# Reading a Minibinder Interface on Phosphopantetheine Adenylyltransferase

The target is phosphopantetheine adenylyltransferase from Anaeromyxobacter dehalogenans, an enzyme of coenzyme A biosynthesis; the sequence shown may be one domain of it. The binder is an 81-residue minibinder.

Target sequence: MNRAAIYPGSFDPLTNGHLAIIQRGLNLFDRLVVAVANNPQKSPMFTVDERKALIREAVGNDPRVEVDSFDGLMVDYARTRGIPKVLRGLRAVSDFEYEFQLANMNKKLLPEFESVFVMTGEDYFFVSARLVREVAVFGGNVEGLVPPNVLEALQRKLGRPPRT

Starting design: EFEDLEELAEKTFDDEDVEVVKKLLKEISKAFKKKNYKEAFELLLKLYDLLNSRGFDFLIVFLVDDGDDPYLEFYMIYKKN

Folding the sequences together gives this model.
Amino acid sequence: MNRAAIYPGSFDPLTNGHLAIIQRGLNLFDRLVVAVANNPQKSPMFTVDERKALIREAVGNDPRVEVDSFDGLMVDYARTRGIPKVLRGLRAVSDFEYEFQLANMNKKLLPEFESVFVMTGEDYFFVSARLVREVAVFGGNVEGLVPPNVLEALQRKLGRPPRT
Amino acid sequence: EFEDLEELAEKTFDDEDVEVVKKLLKEISKAFKKKNYKEAFELLLKLYDLLNSRGFDFLIVFLVDDGDDPYLEFYMIYKKN
């Protein structure tokens, strides 16, 4: 049985919430493709290559995890990869409505498309990458919300010394 | 490996908890069918809180589409306390 899934996101940057979902995904699937969505209409804090590197570092050499990127529609990427399952996390009411609408649209575009939603009680459940970026830009402390390598990358990107 | 939530609950919970799980699953499905997603999510949080308090790690929700009437299936992974 092929138990592969795609975990798509901007990962700008990777958070401990994302890692929690990756770890849970590896309990469900034999292979997980963590796929950085490239949205040229946005001004990301980190480049696609930076985001991929940060993810790869954070997950280590786990052979079950592949790190990739894609442009355009997630369903087209899923079709190209032959992996019609997508893993998503649920954090709040607004996420659920959005995620369900997105899942229904993807299913219309690819009938074999499946969405798997995970809820977890991890401490980082409510922390988004957007919140991390905003807090960091205003000089706030995001230690404990992101992996250590991401914390260092944020400090370098914002011209601040590493915290010790 | 994950298991169907209702089946696992019947094997591992006492009768009172099983009844609460079954009731919540019915209410979630009803709210989802009516497209009342706020209510469905609030009920999902209650279900999650119950499961977590009983030592289960996380709730998994599949969106199943069999044509015109999509529905939800619920699974969980047993968490060793």

The target's site is mostly greasy. L90, V93, F96, F100 and M119 offer hydrophobic surface, and L28 adds more beside R24 and N27. Charge sits at R24, E97 and K107. The binder lays helix 3 over F96 and M119, while its strand 1 runs along target residues 115–119, sharing backbone H-bonds.

Every structure here is modelled, and every gain, loss or tie is a computed estimate, not a measurement. Each design is compared with the reference, the best design so far.

## Y37→L

Position 37 is on the binder's helix 3. What happens when its tyrosine becomes leucine?

Result: with Y37→L, predicted binding is far stronger, and this design becomes the reference. Y37 touches the target's F96, E97 and F100; L37 keeps F96 and E97. A purely greasy side chain probably suits F96, but the pose also shifts: F58 gains M119, while Y48 loses its H-bond to the backbone of G121. The gain may not be local.

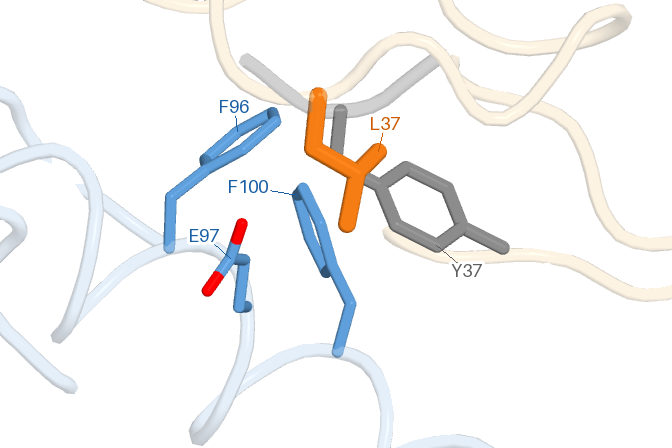
Close-up of Y37→L with target residues F96, E97 and F100; old side chain gray, new one orange, target blue. Each close-up shows one of several predicted models, with close polar atoms joined by dashes; a bond that most other predictions lack is treated as absent in the text.

## F41→Q with L72→M

F41 is on helix 3 and L72 on strand 2. Can both change together?

Result: F41→Q with L72→M is much less likely to bind, by the model, so the reference stays. F41 covers L90, R91, A92, V93, F96 and M119. Q41 H-bonds to the backbone of R91 and V93 but keeps only A92 and V93 in packing, and M72 loses L72's contact with F100. Lost greasy contact is a likely reason, though the two edits can't be separated.

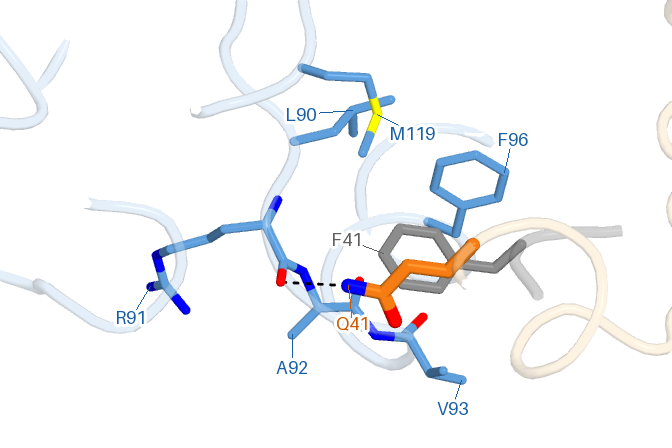
Close-up of F41→Q with target residues L90, R91, A92, V93, F96 and M119.

## L44→M

L44 lies one helical turn or so from position 41. Does methionine serve as well?

Result: L44→M is expected to hurt, and the reference is unchanged. L44 packs against F96 and M119; M44 holds only M119. The pose shifts too, with L59 giving up L28 and V116, so the loss can't be pinned on this one side chain.

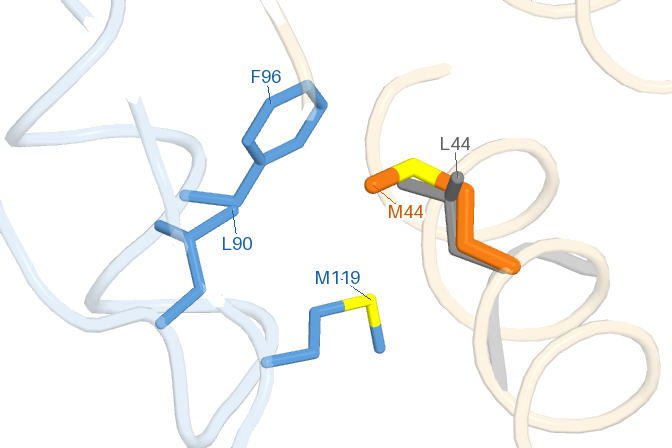
Close-up of L44→M with target residues L90, F96 and M119.

## L44→F

What if the same leucine becomes an aromatic ring instead?

Result: for L44→F, predicted binding is far weaker, and the reference holds. Yet F44 keeps F96 and M119 and even adds L90. The contacts don't explain the drop; the ring's extra bulk may be hard to accommodate.

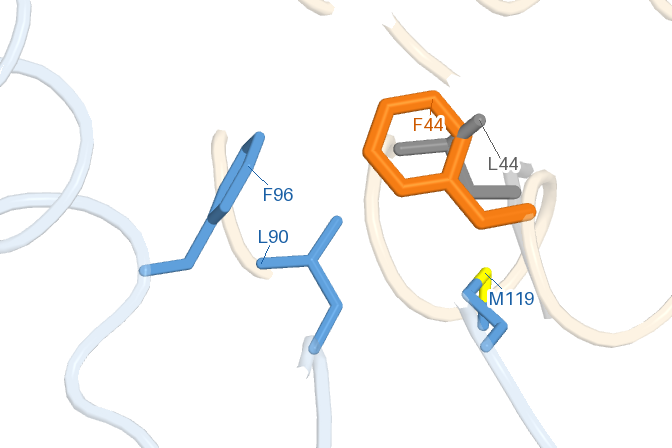
Close-up of L44→F with target residues L90, F96 and M119.

## I77→M

I77 sits on strand 2. Can a flexible, unbranched side chain replace it?

Result: I77→M is expected to hurt badly, so the reference remains. I77 packs on L28, whereas M77 makes only slight contact with N27 and L28. The pose moves as well, and I60 loses its backbone H-bond with F117. A looser hold on L28 is one plausible cause.

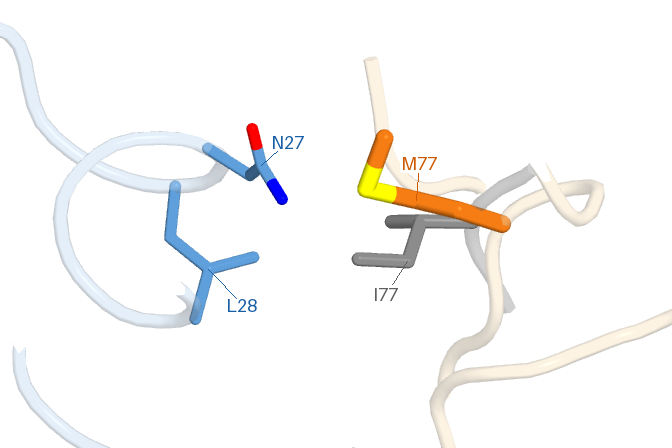
Close-up of I77→M with target residues N27 and L28.

## A40→Y with I77→W

Here a small helix 3 residue and the strand 2 isoleucine both become large aromatics. Is there room?

Result: A40→Y with I77→W is far less likely to bind, by the model, and the reference stands. A40 touches F96 and I77 touches L28, but the model places neither replacement with confidence. Added bulk is a reasonable suspect; which edit matters more is unknown.

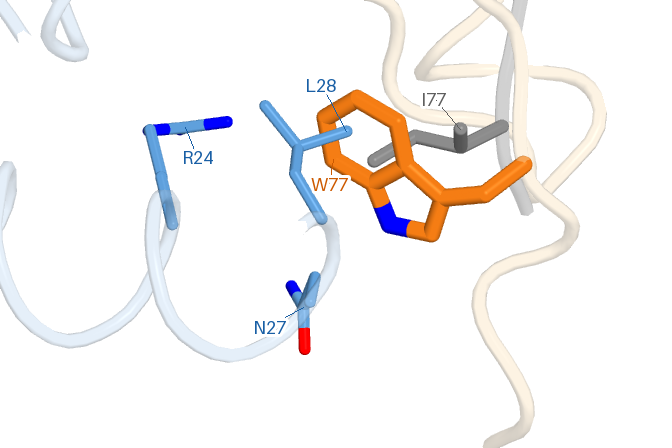
Close-up of I77→W with target residues R24, N27 and L28.

## F41→D with L72→Y

Position 41 now takes a negative charge, and position 72 a tyrosine. What follows?

Result: with F41→D and L72→Y, predicted binding is far weaker; the reference is kept. F41 has its broad greasy contact and L72 packs on F100, while neither new side chain gets a trustworthy placement. A charge among L90, V93, F96 and M119 is probably costly, but the share due to L72→Y is unresolved.

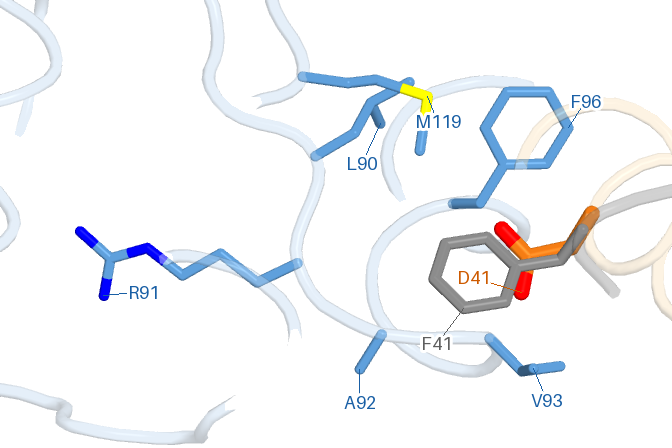
Close-up of F41→D with target residues L90, R91, A92, V93, F96 and M119.

## F32→A with L37→E

F32, on helix 2, shrinks to alanine as L37 becomes glutamate. How does the pair fare?

Result: F32→A with L37→E is expected to hurt greatly, and the reference doesn't change. F32 packs on F100, and A32 makes no steady contact. E37 still reaches F96 and E97, but brings a negative charge close to the negative E97. Lost packing and charge repulsion may both contribute.

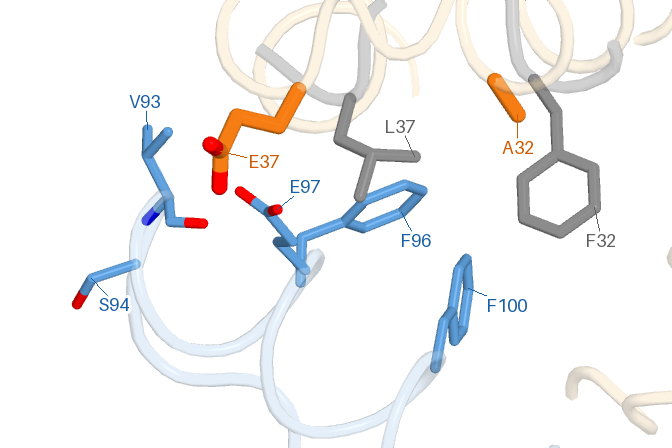
Close-up of L37→E and F32→A with target residues V93, S94, F96, E97 and F100.

## D57→Y with V61→Y

Both positions are on strand 1. Can two tyrosines take over?

Result: D57→Y with V61→Y is much less likely to bind, by the model, leaving the reference in place. D57 forms a salt bridge with R24, which tyrosine can't replace; V61 only grazes S115 and V116. The new side chains have no reliable pose, so the lost charge pair is a likely factor, not a proven one.

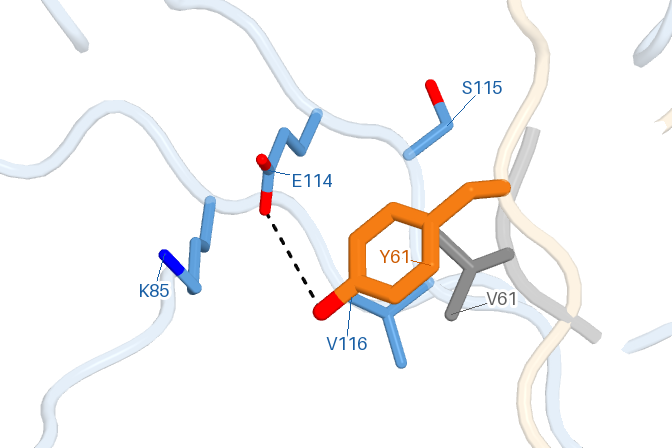
Close-up of V61→Y with target residues K85, E114, S115 and V116.

## L44→F with D68→G

Phenylalanine returns at 44, now joined by glycine at 68 on strand 2. Does the partner change the picture?

Result: for L44→F with D68→G, predicted binding is again far weaker, and the reference stays. F44 swaps F96 for F125 while keeping M119. D68 has no steady contact, and G68 only skims N104. The pose shifts, with L45 and Y48 both losing M119, which may matter more than either new contact.

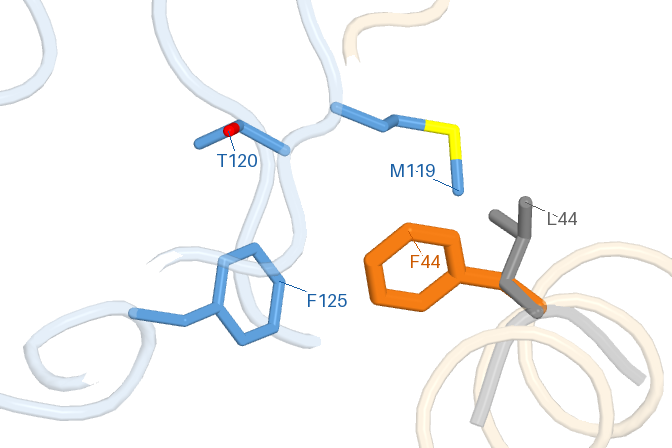
Close-up of L44→F, the old binder laid onto the new pose, with target residues M119, T120 and F125.

## F41→W

Position 41 stays aromatic but grows. Better, worse, or neither?

Result: F41→W leaves predicted binding about the same, so the reference is retained. W41 keeps every contact of F41: L90, R91, A92, V93, F96 and M119. Nearby, L45 gains F125 and K38 loses V93. A large aromatic appears to be tolerated here.

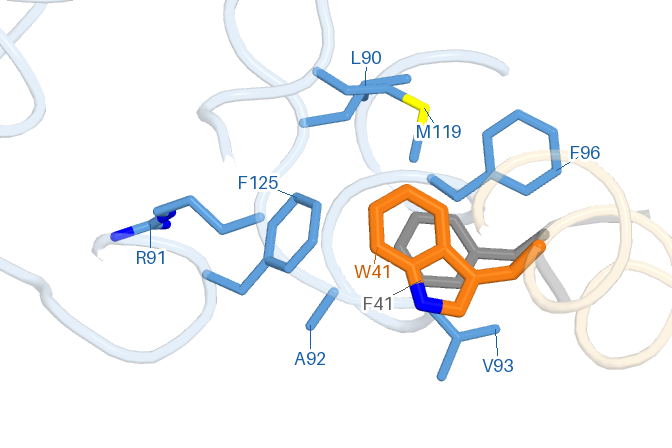
Close-up of F41→W with target residues L90, R91, A92, V93, F96, M119 and F125.

## I60→V

On strand 1, isoleucine gives up a single carbon. Can so small a trim matter?

Result: I60→V is expected to hurt, and the reference goes on as before. I60 packs on F117 and shares a backbone H-bond with it; V60 has only faint contact with V116 and F117. The smaller side chain probably fills the space less well.

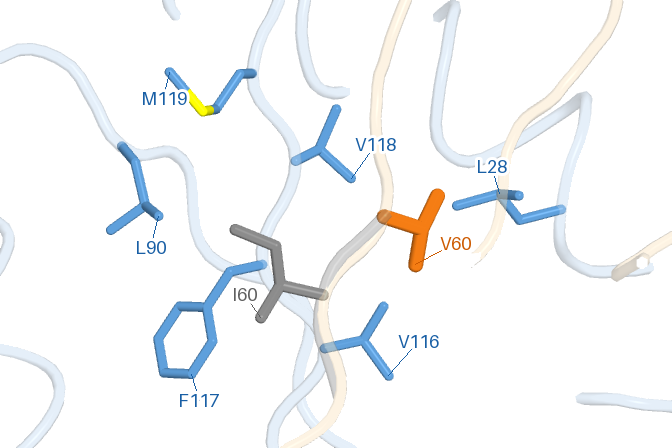
Close-up of I60→V with target residues L28, L90, V116, F117, V118 and M119.

## F32→L with F41→Y

Helix 2 trades a ring for leucine, and position 41 gains a hydroxyl. What does the pair do?

Result: with F32→L and F41→Y, predicted binding is stronger, and both edits enter the reference. L32 keeps F100. Y41 gives up L90 but holds A92, V93, F96 and M119, and its side chain H-bonds to the backbone of R91 and A92. Pairing greasy contact with a polar one may help, though neither edit is tested alone.

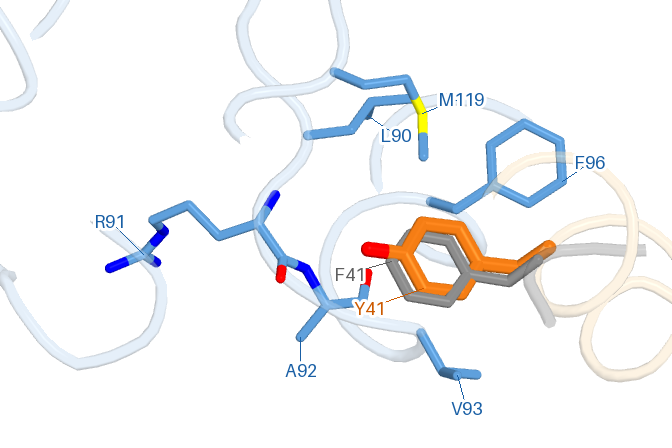
Close-up of F41→Y with target residues L90, R91, A92, V93, F96 and M119.

## E1→K with L59→K

Two lysines arrive, one at the binder's start and one on strand 1. Does the site accept them?

Result: E1→K with L59→K is far less likely to bind, by the model, and the reference stands. E1 pairs its charge with R3, where lysine would set positive against positive. L59 packs on L28 and V116, a poor setting for a charge. Neither lysine is confidently placed, so this reasoning is tentative.

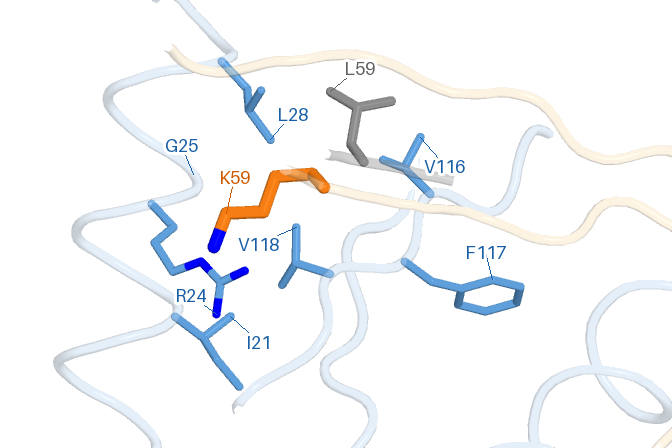
Close-up of L59→K, laid onto the earlier design's pose, with target residues I21, R24, G25, L28, V116, F117 and V118.

## Y41→F with L45→F

Position 41 goes back to phenylalanine while its neighbor L45 becomes one too. What changes?

Result: Y41→F with L45→F is expected to hurt badly, so the reference keeps Y41 and L45. F41 regains L90 and R91 but loses the H-bonds to the backbone of R91 and A92. F45 still packs on M119. Because F41 served in earlier references, the bulk of F45 is a fair suspect, but no design isolates it.

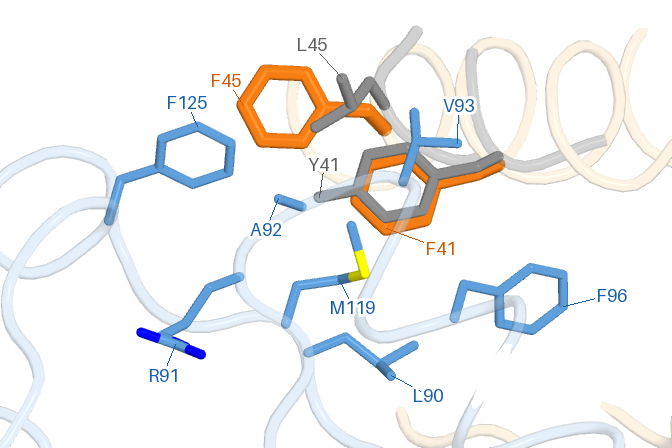
Close-up of Y41→F and L45→F with target residues L90, R91, A92, V93, F96, M119 and F125.

## L44→M with I77→F

Methionine is back at 44, this time with phenylalanine at 77. Does the company it keeps matter?

Result: for L44→M with I77→F, predicted binding is stronger, and both edits join the reference. M44 now holds both F96 and M119, and F77 stays on L28. The ring may suit that greasy contact, but the background has also changed since L44→M was tried alone, so credit stays shared.

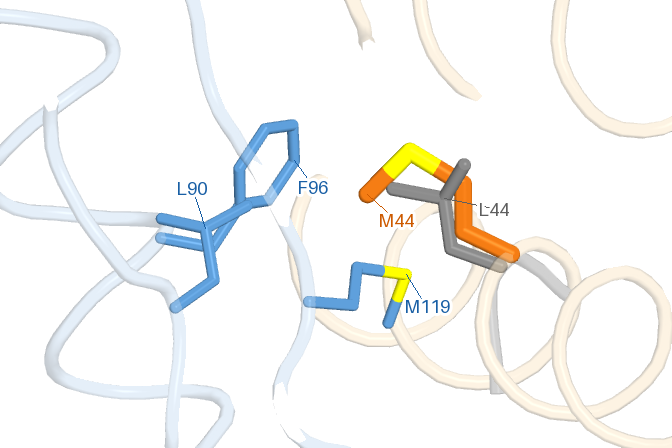
Close-up of L44→M with target residues L90, F96 and M119.

## L59→A with Y78→P

Strand 1 loses a large side chain, and strand 2 takes a proline. What now?

Result: L59→A with Y78→P is more likely to bind, by the model, and becomes the reference. A59 keeps L28 but drops V116; position 78 has no steady contact before or after. Elsewhere, E1 gains R3 and F77 gains N27, while L32 loses F96. These contacts don't clearly explain the improvement.

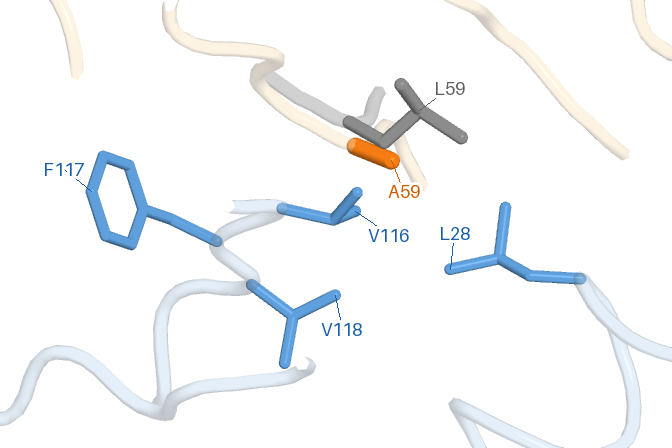
Close-up of L59→A with target residues L28, V116, F117 and V118.

## The final design

The last reference is the best design overall, with far stronger predicted binding than the start. It carries Y37→L, F32→L, F41→Y, L44→M, I77→F, L59→A and Y78→P.

Final design: EFEDLEELAEKTFDDEDVEVVKKLLKEISKALKKKNLKEAYELMLKLYDLLNSRGFDFAIVFLVDDGDDPYLEFYMFPKKN

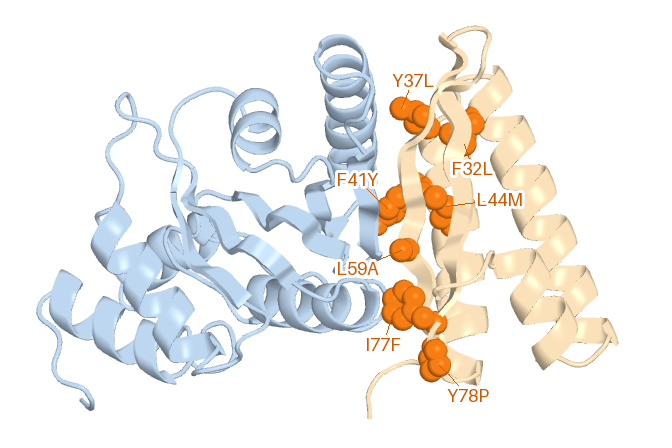
The whole final complex, target pale blue and binder pale orange, with side chains that differ from the start as orange spheres.

## What this target wants from a binder

The predictions favor a greasy helix 3 over F96 and M119. Position 37 does best as leucine, and a negative charge there faces E97. Position 41 favors a large aromatic: F and W score alike, and Y, which adds H-bonds to the backbone of R91 and A92, appears in a better pair. Designs with Q or D there fare badly, though always alongside a change at 72.

Position 44 favors a flexible or branched greasy side chain, L or M depending on background; F fails both times. L45 is best left alone, on limited evidence. At 32, leucine keeps F100 in contact, while alanine loses it.

On strand 1, I60 merits its full size, and D57 is worth keeping opposite R24. Position 59 accepts alanine in a successful pair, while lysine appears only in a poor one. On strand 2, position 77 needs firm greasy contact with L28: F appears in a better pair, M does poorly, and W does poorly alongside A40→Y.

Above all, the predictions warn against charge on the greasy patch, like charges near E97 or R3, and extra bulk where the fit is already close. A longer contact list alone doesn't promise a better design.